Designing a minibinder against a bacterial DUF3795 domain-containing protein

Target sequence: MKTSPSLGCCGLDCGLCPRFYTHGTSRCPGCCGDDFFNKHPSCAFVTCCVSKKGLEVCAECSDFPCARFDRETGMTDSFITHRRVMHNQEFIRKYGIAVFLEQQSRRMNILQTMIGHYDDGKSRSFFCLAAALLSLEGLNAGLTKTEQEVKERAIGKEDLKSRARIARESMEQIAGQENVELKLRKSKK

Starting binder, 65 residues: GIDVLELAEKYFKGNRNAAIYLAAVAEILVNDKDDDIQEQAESYAKEKGLEKEFKKFMKKYKELQ

This is the structural model for those sequences.
């Protein structure tokens, strides 16, 4: 079994995916996590990287980056952006998986805070995008700004509609400063 | 509660990957408004020839909520 399901073997941030935080029977356990093959469509990266080569991540493969990472085959994910896939793997090749997972864990903690305290029942996918795309410093700044405004306006913890609006606005402001669009890319044919 | 995967298997018989994917889409879209995920799912269903099944599945899943 792959040891770190929050990191997709293809470099995807599975621990920041809305499916990872879904509570129903369609929940994704992360890459090669519990019951993965009943919860996730067939994946050529898993078949090659994990099943055939016994690797944790494609970044460990001597053929990385291979043709599977061309724009026609490797970039068609639907639930979370793939914009960070190559960056993550280049980071892993330079600093190692442990360093990557430590930084991803910080993003996951911020995301869990946003989901736990600022989700109005329809903002989870947006928070996942922010957690995946913003710098860690920007993500922290956006959460701090949210917390400060909620305190200043005395917004109760049960007023999730107002809390979500403030969180979204704060994260969009950070995204604007970083020149980052918090939307999924359209799939290529 | 409702098992979205079991429901999807009924509507997308013989296409396990479609059933898994579209079940996940349904569970997210009932709880999150996401125009990008909606558009991606519609395009997927069109490409696979499953538009009719997808519409029926989504309607049924929403009724059970």
């Amino acid at each position: 079994m792959k040891t770190s399901p929050s990191l997709g073997c293809c470099g995807l941030d599975c621990g920041l995916c809305p499916r990872f935080y879904t509570h129903g029977t369609s929940r994704c356990p992360g890459c090669c996590g519990d019951d993965f093959f009943n919860k996730h469509p067939s994946c050529a990266f898993v078949t090659c990287c994990v099943s055939k080569k016994g690797l944790e991540v494609c970044a460990e493969c001597s053929d990385f980056p291979c043709a599977r990472f061309d724009r026609e085959t490797g970039m068609t994910d639907s639930f979370i952006t793939h914009r960070r896939v190559m960056h993550n793997q280049e980071f892993i090749r330079k600093y190692g998986i442990a360093v990557f997972l430590e930084q991803q864990s910080r993003r996951m903690n911020i995301l869990q805070t946003m989901i736990g305290h600022y989700d109005d029942g329809k903002s989870r996918s947006f928070f996942c995008l922010a957690a995946a795309l913003l710098s860690l410093e920007g993500l922290n700044a956006g959460l701090t700004k949210t917390e400060q405004e909620v305190k200043e306006r005395a917004i109760g913890k049960e007023d999730l509609k107002s809390r979500a609006r403030i969180a979204r606005e704060s994260m969009e402001q950070i995204a604007g400063q970083e020149n980052v669009e918090l939307k999924l890319r359209k799939s290529k044919k | 509660g409702i098992d979205v995967l079991e429901l999807a298997e009924k509507y997308f018989k013989g296409n396990r990957n479609a059933a898994i994917y579209l079940a996940a889409v349904a569970e997210i879209l009932v709880n999150d408004k996401d125009d990008d995920i909606q558009e991606q799912a519609e395009s997927y269903a069109k490409e696979k020839g499953l538009e009719k099944e997808f519409k029926k599945f989504m309607k049924k899943y929403k009724e059970l909520q």

The binder's second helix lies against target R19, F79 and the stretches T22–S26 and F37–S42. Its first helix meets target T25 and S26, the loop after helix 2 meets target K122–S125, and helix 3 reaches target S78, F79, L184 and K186.

All structures and outcomes here are computed predictions, not measurements. Edits always name binder residues, and each mutant is made from, and compared with, the best design so far.

1. What's the likely effect of N17D, N31E and D36M? In helix 2, N17 contacts target P41 and S42, while N31 only grazes the target. D36, in helix 3, hydrogen-bonds to target L184's backbone. Result: Likely a gain in binding, and all three edits carry forward. D17 keeps the old contacts, E31 gains backbone hydrogen bonds to target H23 and G24 and a salt bridge to R124, and M36 nestles against target F126, L129 and their neighbours. Either new set of contacts could contribute.

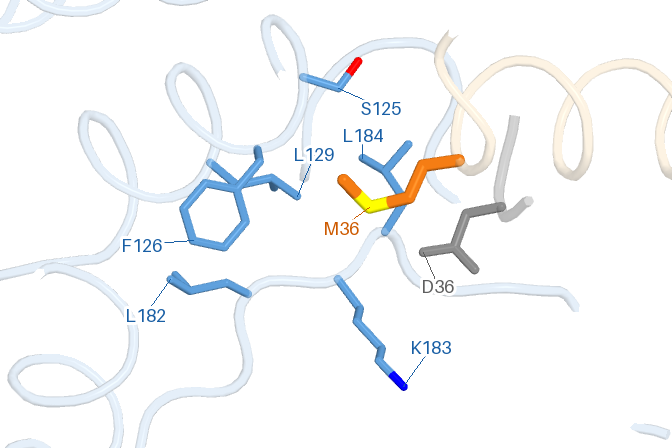
D36M beside target S125, F126, L129 and L184, with the old side chain gray, the new one orange and target residues blue. Throughout, dashed lines are the polar contacts of just the one model drawn; the discussion ignores those that don't recur across predictions.

2. Are R16T and E31Y a help, a hindrance or neither? R16, in helix 2, skims target F37 and N38; E31 holds target T22–G24 and R124. Result: A predicted hindrance. Neither new residue makes a lasting contact, and losing the glutamate's interactions may be part of the cost.

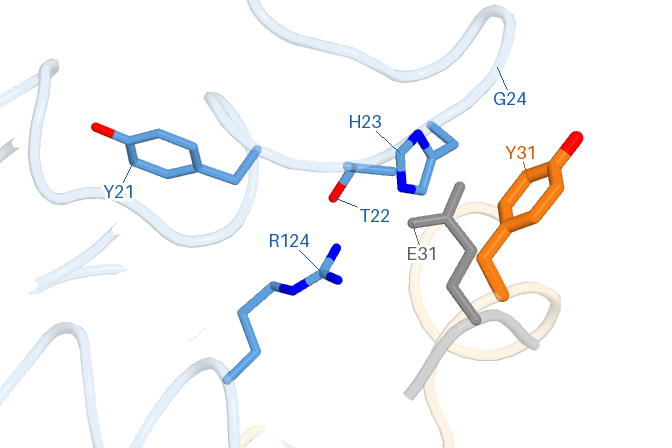
E31Y with target T22, H23, G24 and R124.

3. Does I20Q reduce binding? I20, in helix 2, rests against target K39, H40 and P41. Result: Yes, it reduces predicted binding. Q20 retains only target P41, suggesting that this patch prefers a hydrophobic side chain to a polar amide.

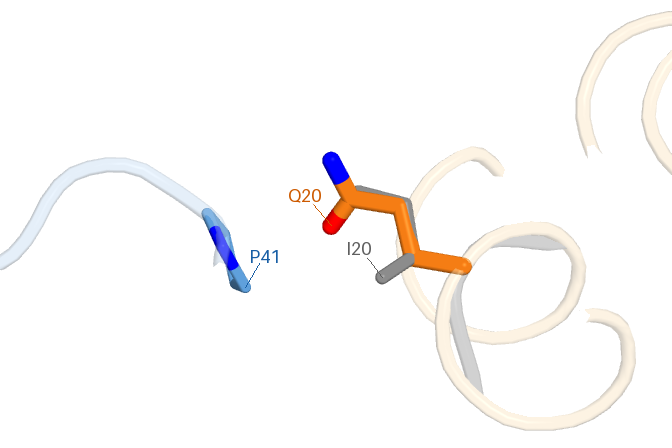
I20Q near target P41, with the old binder overlaid on the new pose.

4. Is there any binding benefit from I20L and E39K? I20 covers target K39–P41, and E39, in helix 3, pairs with target K186. Result: No predicted benefit, no harm. L20 still reaches target K39 and P41, consistent with a hydrophobic preference. The salt bridge disappears, so it seems dispensable here. Neither edit is kept.

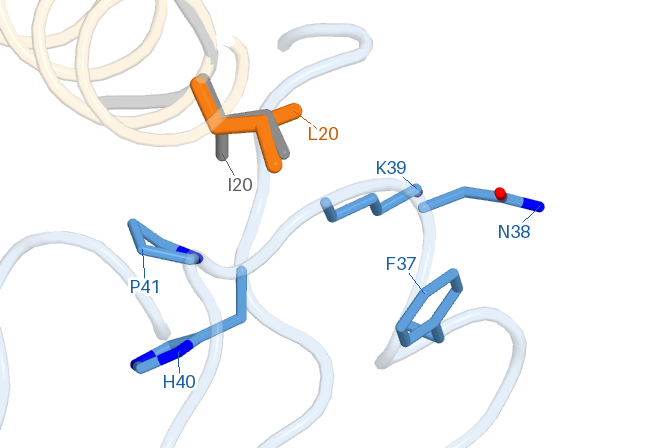
I20L beside target F37–P41.

5. Are D17E, D32K and Q40E harmful or helpful to the complex? D17 hydrogen-bonds to target S42, loop residue D32 to the backbone of target K122–R124, and Q40, in helix 3, to the backbone of target D77 and R185. Result: Predicted to be very harmful. The binder cannot be placed reliably, so its new contacts are unknown. Lysine cannot accept hydrogen bonds as aspartate does and may repel target K122 and R124, but any of the edits could be responsible.

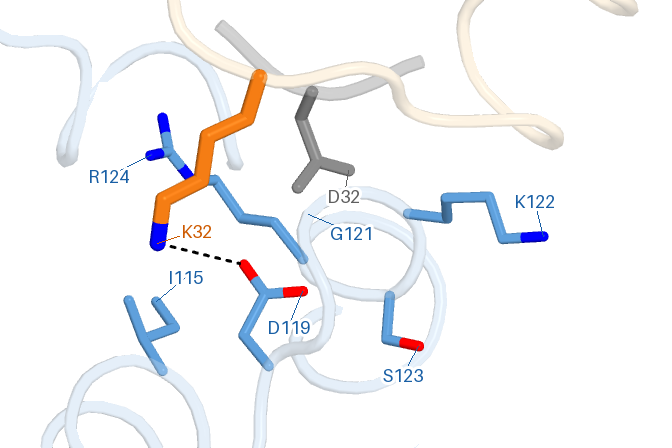
D32K with target D119 and G121–R124.

6. What's the likely effect of D17H and E31Q? D17 touches target P41 and S42; E31 engages target T22–G24 and R124. Result: Likely no real change. H17 keeps only target P41, and Q31 only target H23. Neither acid appears essential, though both stay in the best design so far.

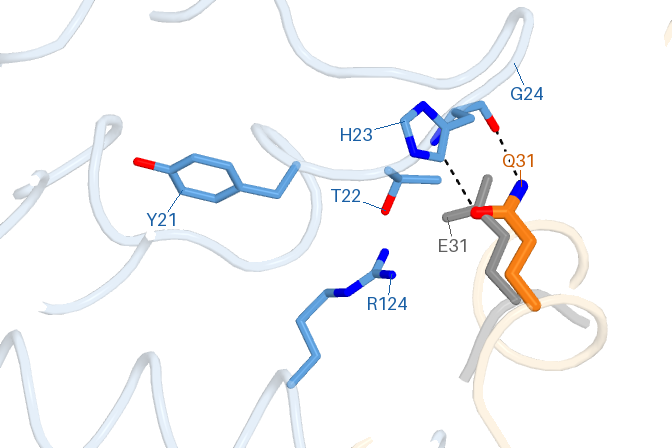
E31Q near target T22–G24 and R124.

7. What's your verdict on A24Y: help, hindrance or neither? A24, in helix 2, sits against target R19 and F79. Result: A hindrance to modelled binding. Y24 additionally reaches target T22 and S26, but binder E27 stops packing against both. The large ring probably crowds its neighbours.

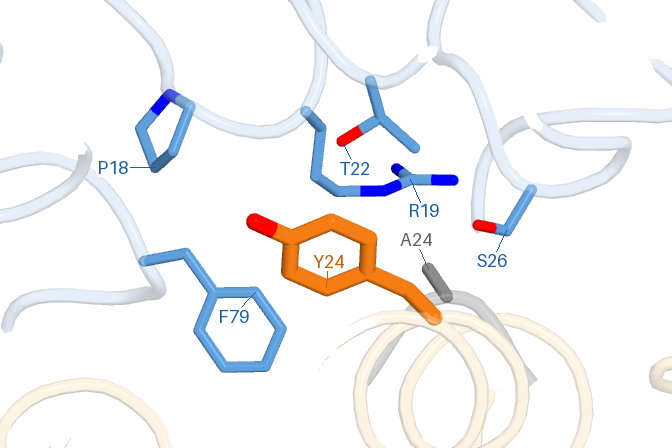
A24Y among target P18, R19, T22, S26 and F79.

8. Do I28V and M36D reduce binding? I28, in helix 2, contacts target P18, R19 and F79; M36 lies against the target patch around F126 and L129. Result: No, predicted binding holds. V28 loses target P18 and D36 touches only target L184, while binder D3 and L5 gain contacts. Methionine's broad packing seems optional, but the mutant is not adopted.

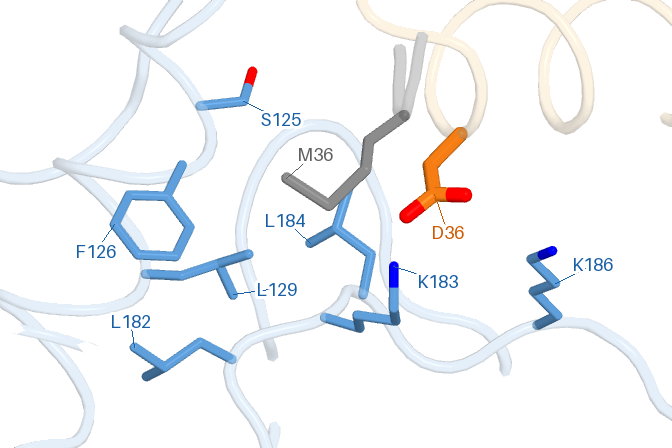
M36D with target F126, L129, L184 and K186.

9. Any binding benefit from A24G, E31N and M36D? A24 meets target R19 and F79, E31 meets target T22–G24 and R124, and M36 covers the target's F126 patch. Result: None; they are a predicted liability. G24 and N31 hardly reach the target, and D36 contacts only target L184. Since M36D is tolerated in mutant 8, the other two edits are likelier causes.

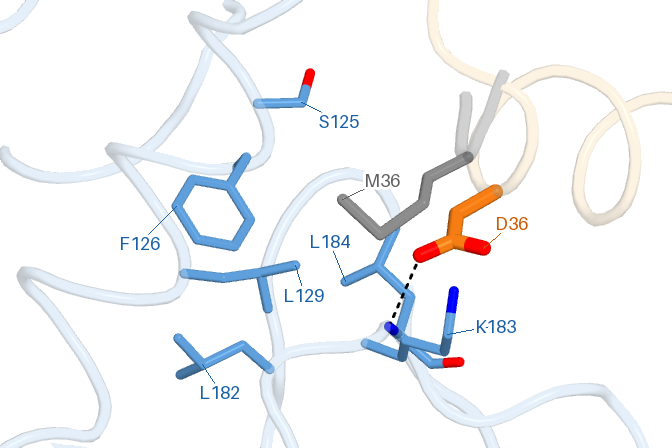
M36D beside target S125, F126, L129 and L182–L184.

10. Are I28V and D32L harmful or helpful? I28 touches target P18, R19 and F79; D32 hydrogen-bonds along target K122–R124. Result: Harmful, by prediction. V28 keeps only target F79, and L32 merely leans on target R124. Valine is tolerated in mutant 8, which points toward the loss of aspartate's hydrogen bonds.

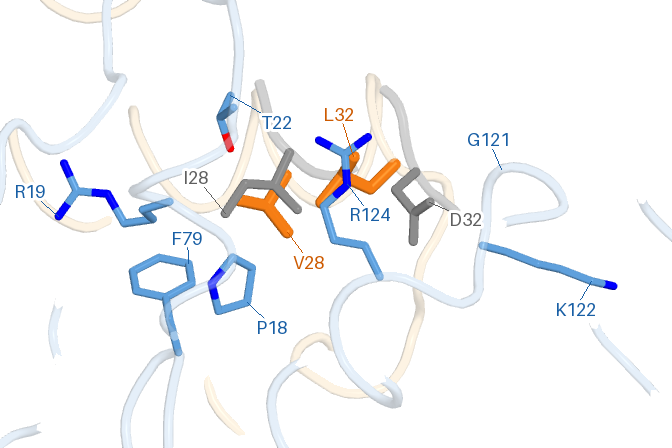
D32L and I28V with target P18, R19, F79, K122 and R124.

11. What's the likely effect of Y21R and Q40Y? Binder Y21, in helix 2, lies against target F79; Q40 bonds to the backbone of target D77 and R185. Result: Likely no real change, and neither is kept. R21 shifts to target P41 while Y40 meets target S78 and F79, so one aromatic contact may replace the other.

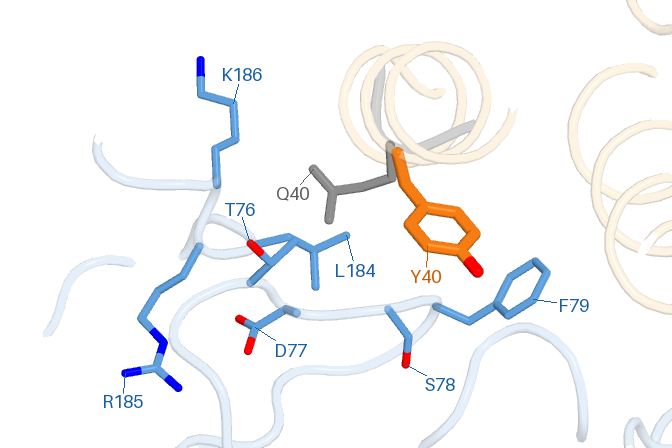
Q40Y between target T76–F79 and L184–R185–K186.

12. Is Q40I a help, a hindrance or neither? Besides its hydrogen bonds to target D77 and R185, Q40 touches target L184. Result: A predicted help, and it carries forward. I40 gives up those bonds and packs against target S78 and L184. A compact hydrophobic side chain may fit here without the cost of stripping water from an amide.

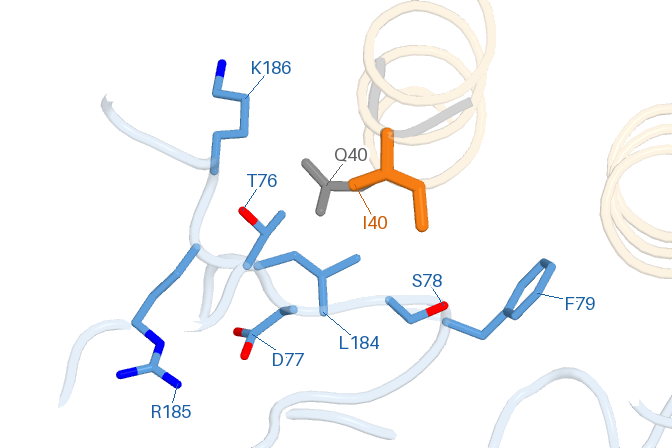
Q40I with target D77, S78, L184 and R185.

13. Do E31T and E39Y reduce binding? E31 and E39 form salt bridges with target R124 and K186, respectively. Result: No, binding is expected to hold, though neither edit is retained. T31 makes little contact, and Y39 rests on target K186. Binder D32 now pairs with target R124, possibly compensating.

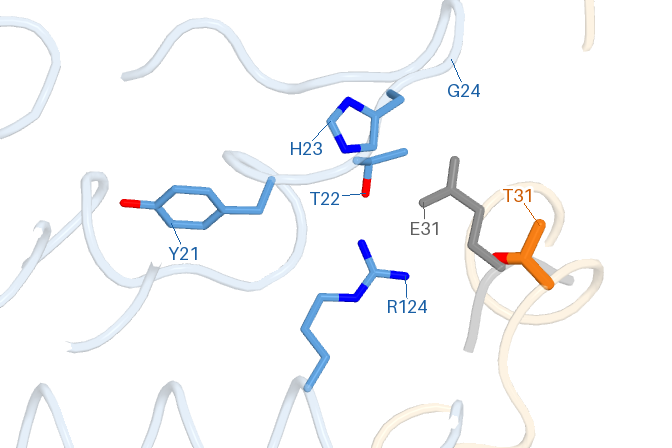
E31T near target T22, H23 and R124.

14. Any binding benefit from I28L and M36D? I28 contacts target P18, R19 and F79; M36 covers the target's F126 patch. Result: Yes, a predicted benefit, and both carry forward. L28 keeps all three partners and its backbone hydrogen-bonds to target R124, while D36 forms a salt bridge with target K186. Either could help; mutant 8 cannot separate them because it also differs at position 40.

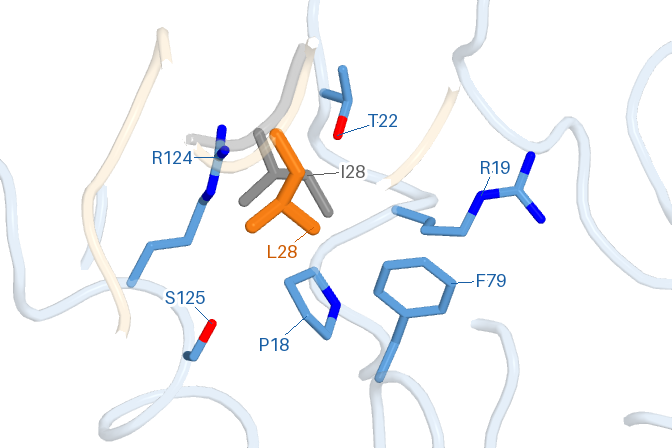
I28L among target P18, R19, F79 and R124.

15. Is Y21L harmful or helpful to the complex? Binder Y21 rests on target F79. Result: Predicted to be harmful. L21 touches target P41 as well as F79, but binder L28 loses its contacts with target R19 and R124. Leucine may seat the helix differently; its own contacts do not explain the loss.

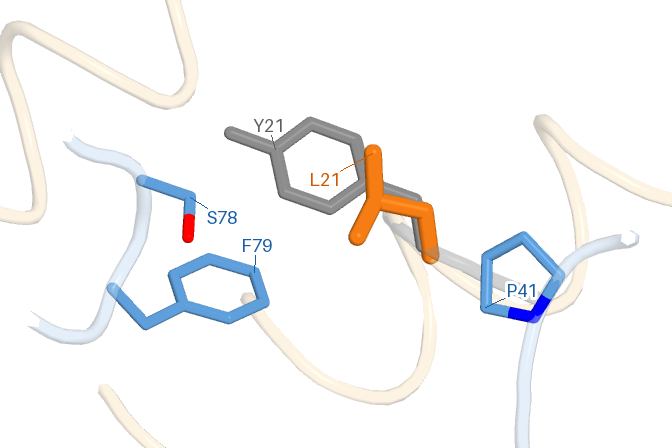
Y21L with target P41, S78 and F79.

16. What's the likely effect of E9K, K33Y and D34S? E9, in helix 1, has no stable target partner. In the loop, K33 contacts target G121 and K122, and D34 touches target S125. Result: Likely a loss in binding. K9 also finds no partner, while Y33 and S34 only brush the target, suggesting a loosened loop.

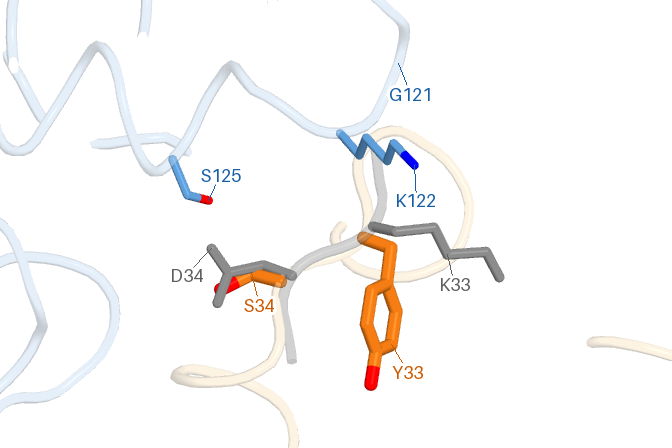
K33Y and D34S beside target G121, K122 and S125.

The best design overall is mutant 14, which carries N17D, I28L, N31E and Q40I. Its interface is confidently modelled, and its predicted binding is far better than the starting binder's.

Final sequence: GIDVLELAEKYFKGNRDAAIYLAAVAELLVEDKDDDIQEIAESYAKEKGLEKEFKKFMKKYKELQ

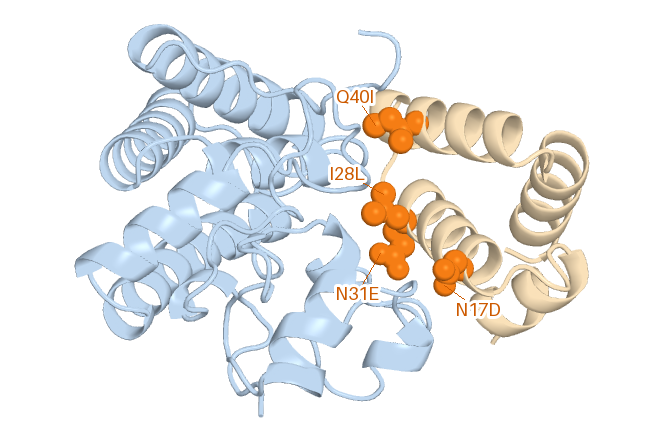
The final complex, with the target pale blue, the binder pale orange and side chains that differ from the start as orange spheres.

Against this target, the predictions favor a hydrophobic face on binder helix 2: isoleucine or leucine at 20 against target P41, tyrosine at 21 against target F79, a small alanine at 24, and leucine at 28 against target P18, R19 and F79. Binder E27, never edited, hydrogen-bonds to target T25 and S26. In helix 3, they favor isoleucine at 40 against target L184 and, together with L28, aspartate at 36 near target K186. They also favor keeping binder D32–K33–D34 along target G121–S125, although that evidence comes from combined edits. The acids at binder 17, 31 and 39 appear more replaceable. Avoid glutamine at 20, leucine at 21, bulk at 24 and, probably, a positive or hydrophobic side chain at 32.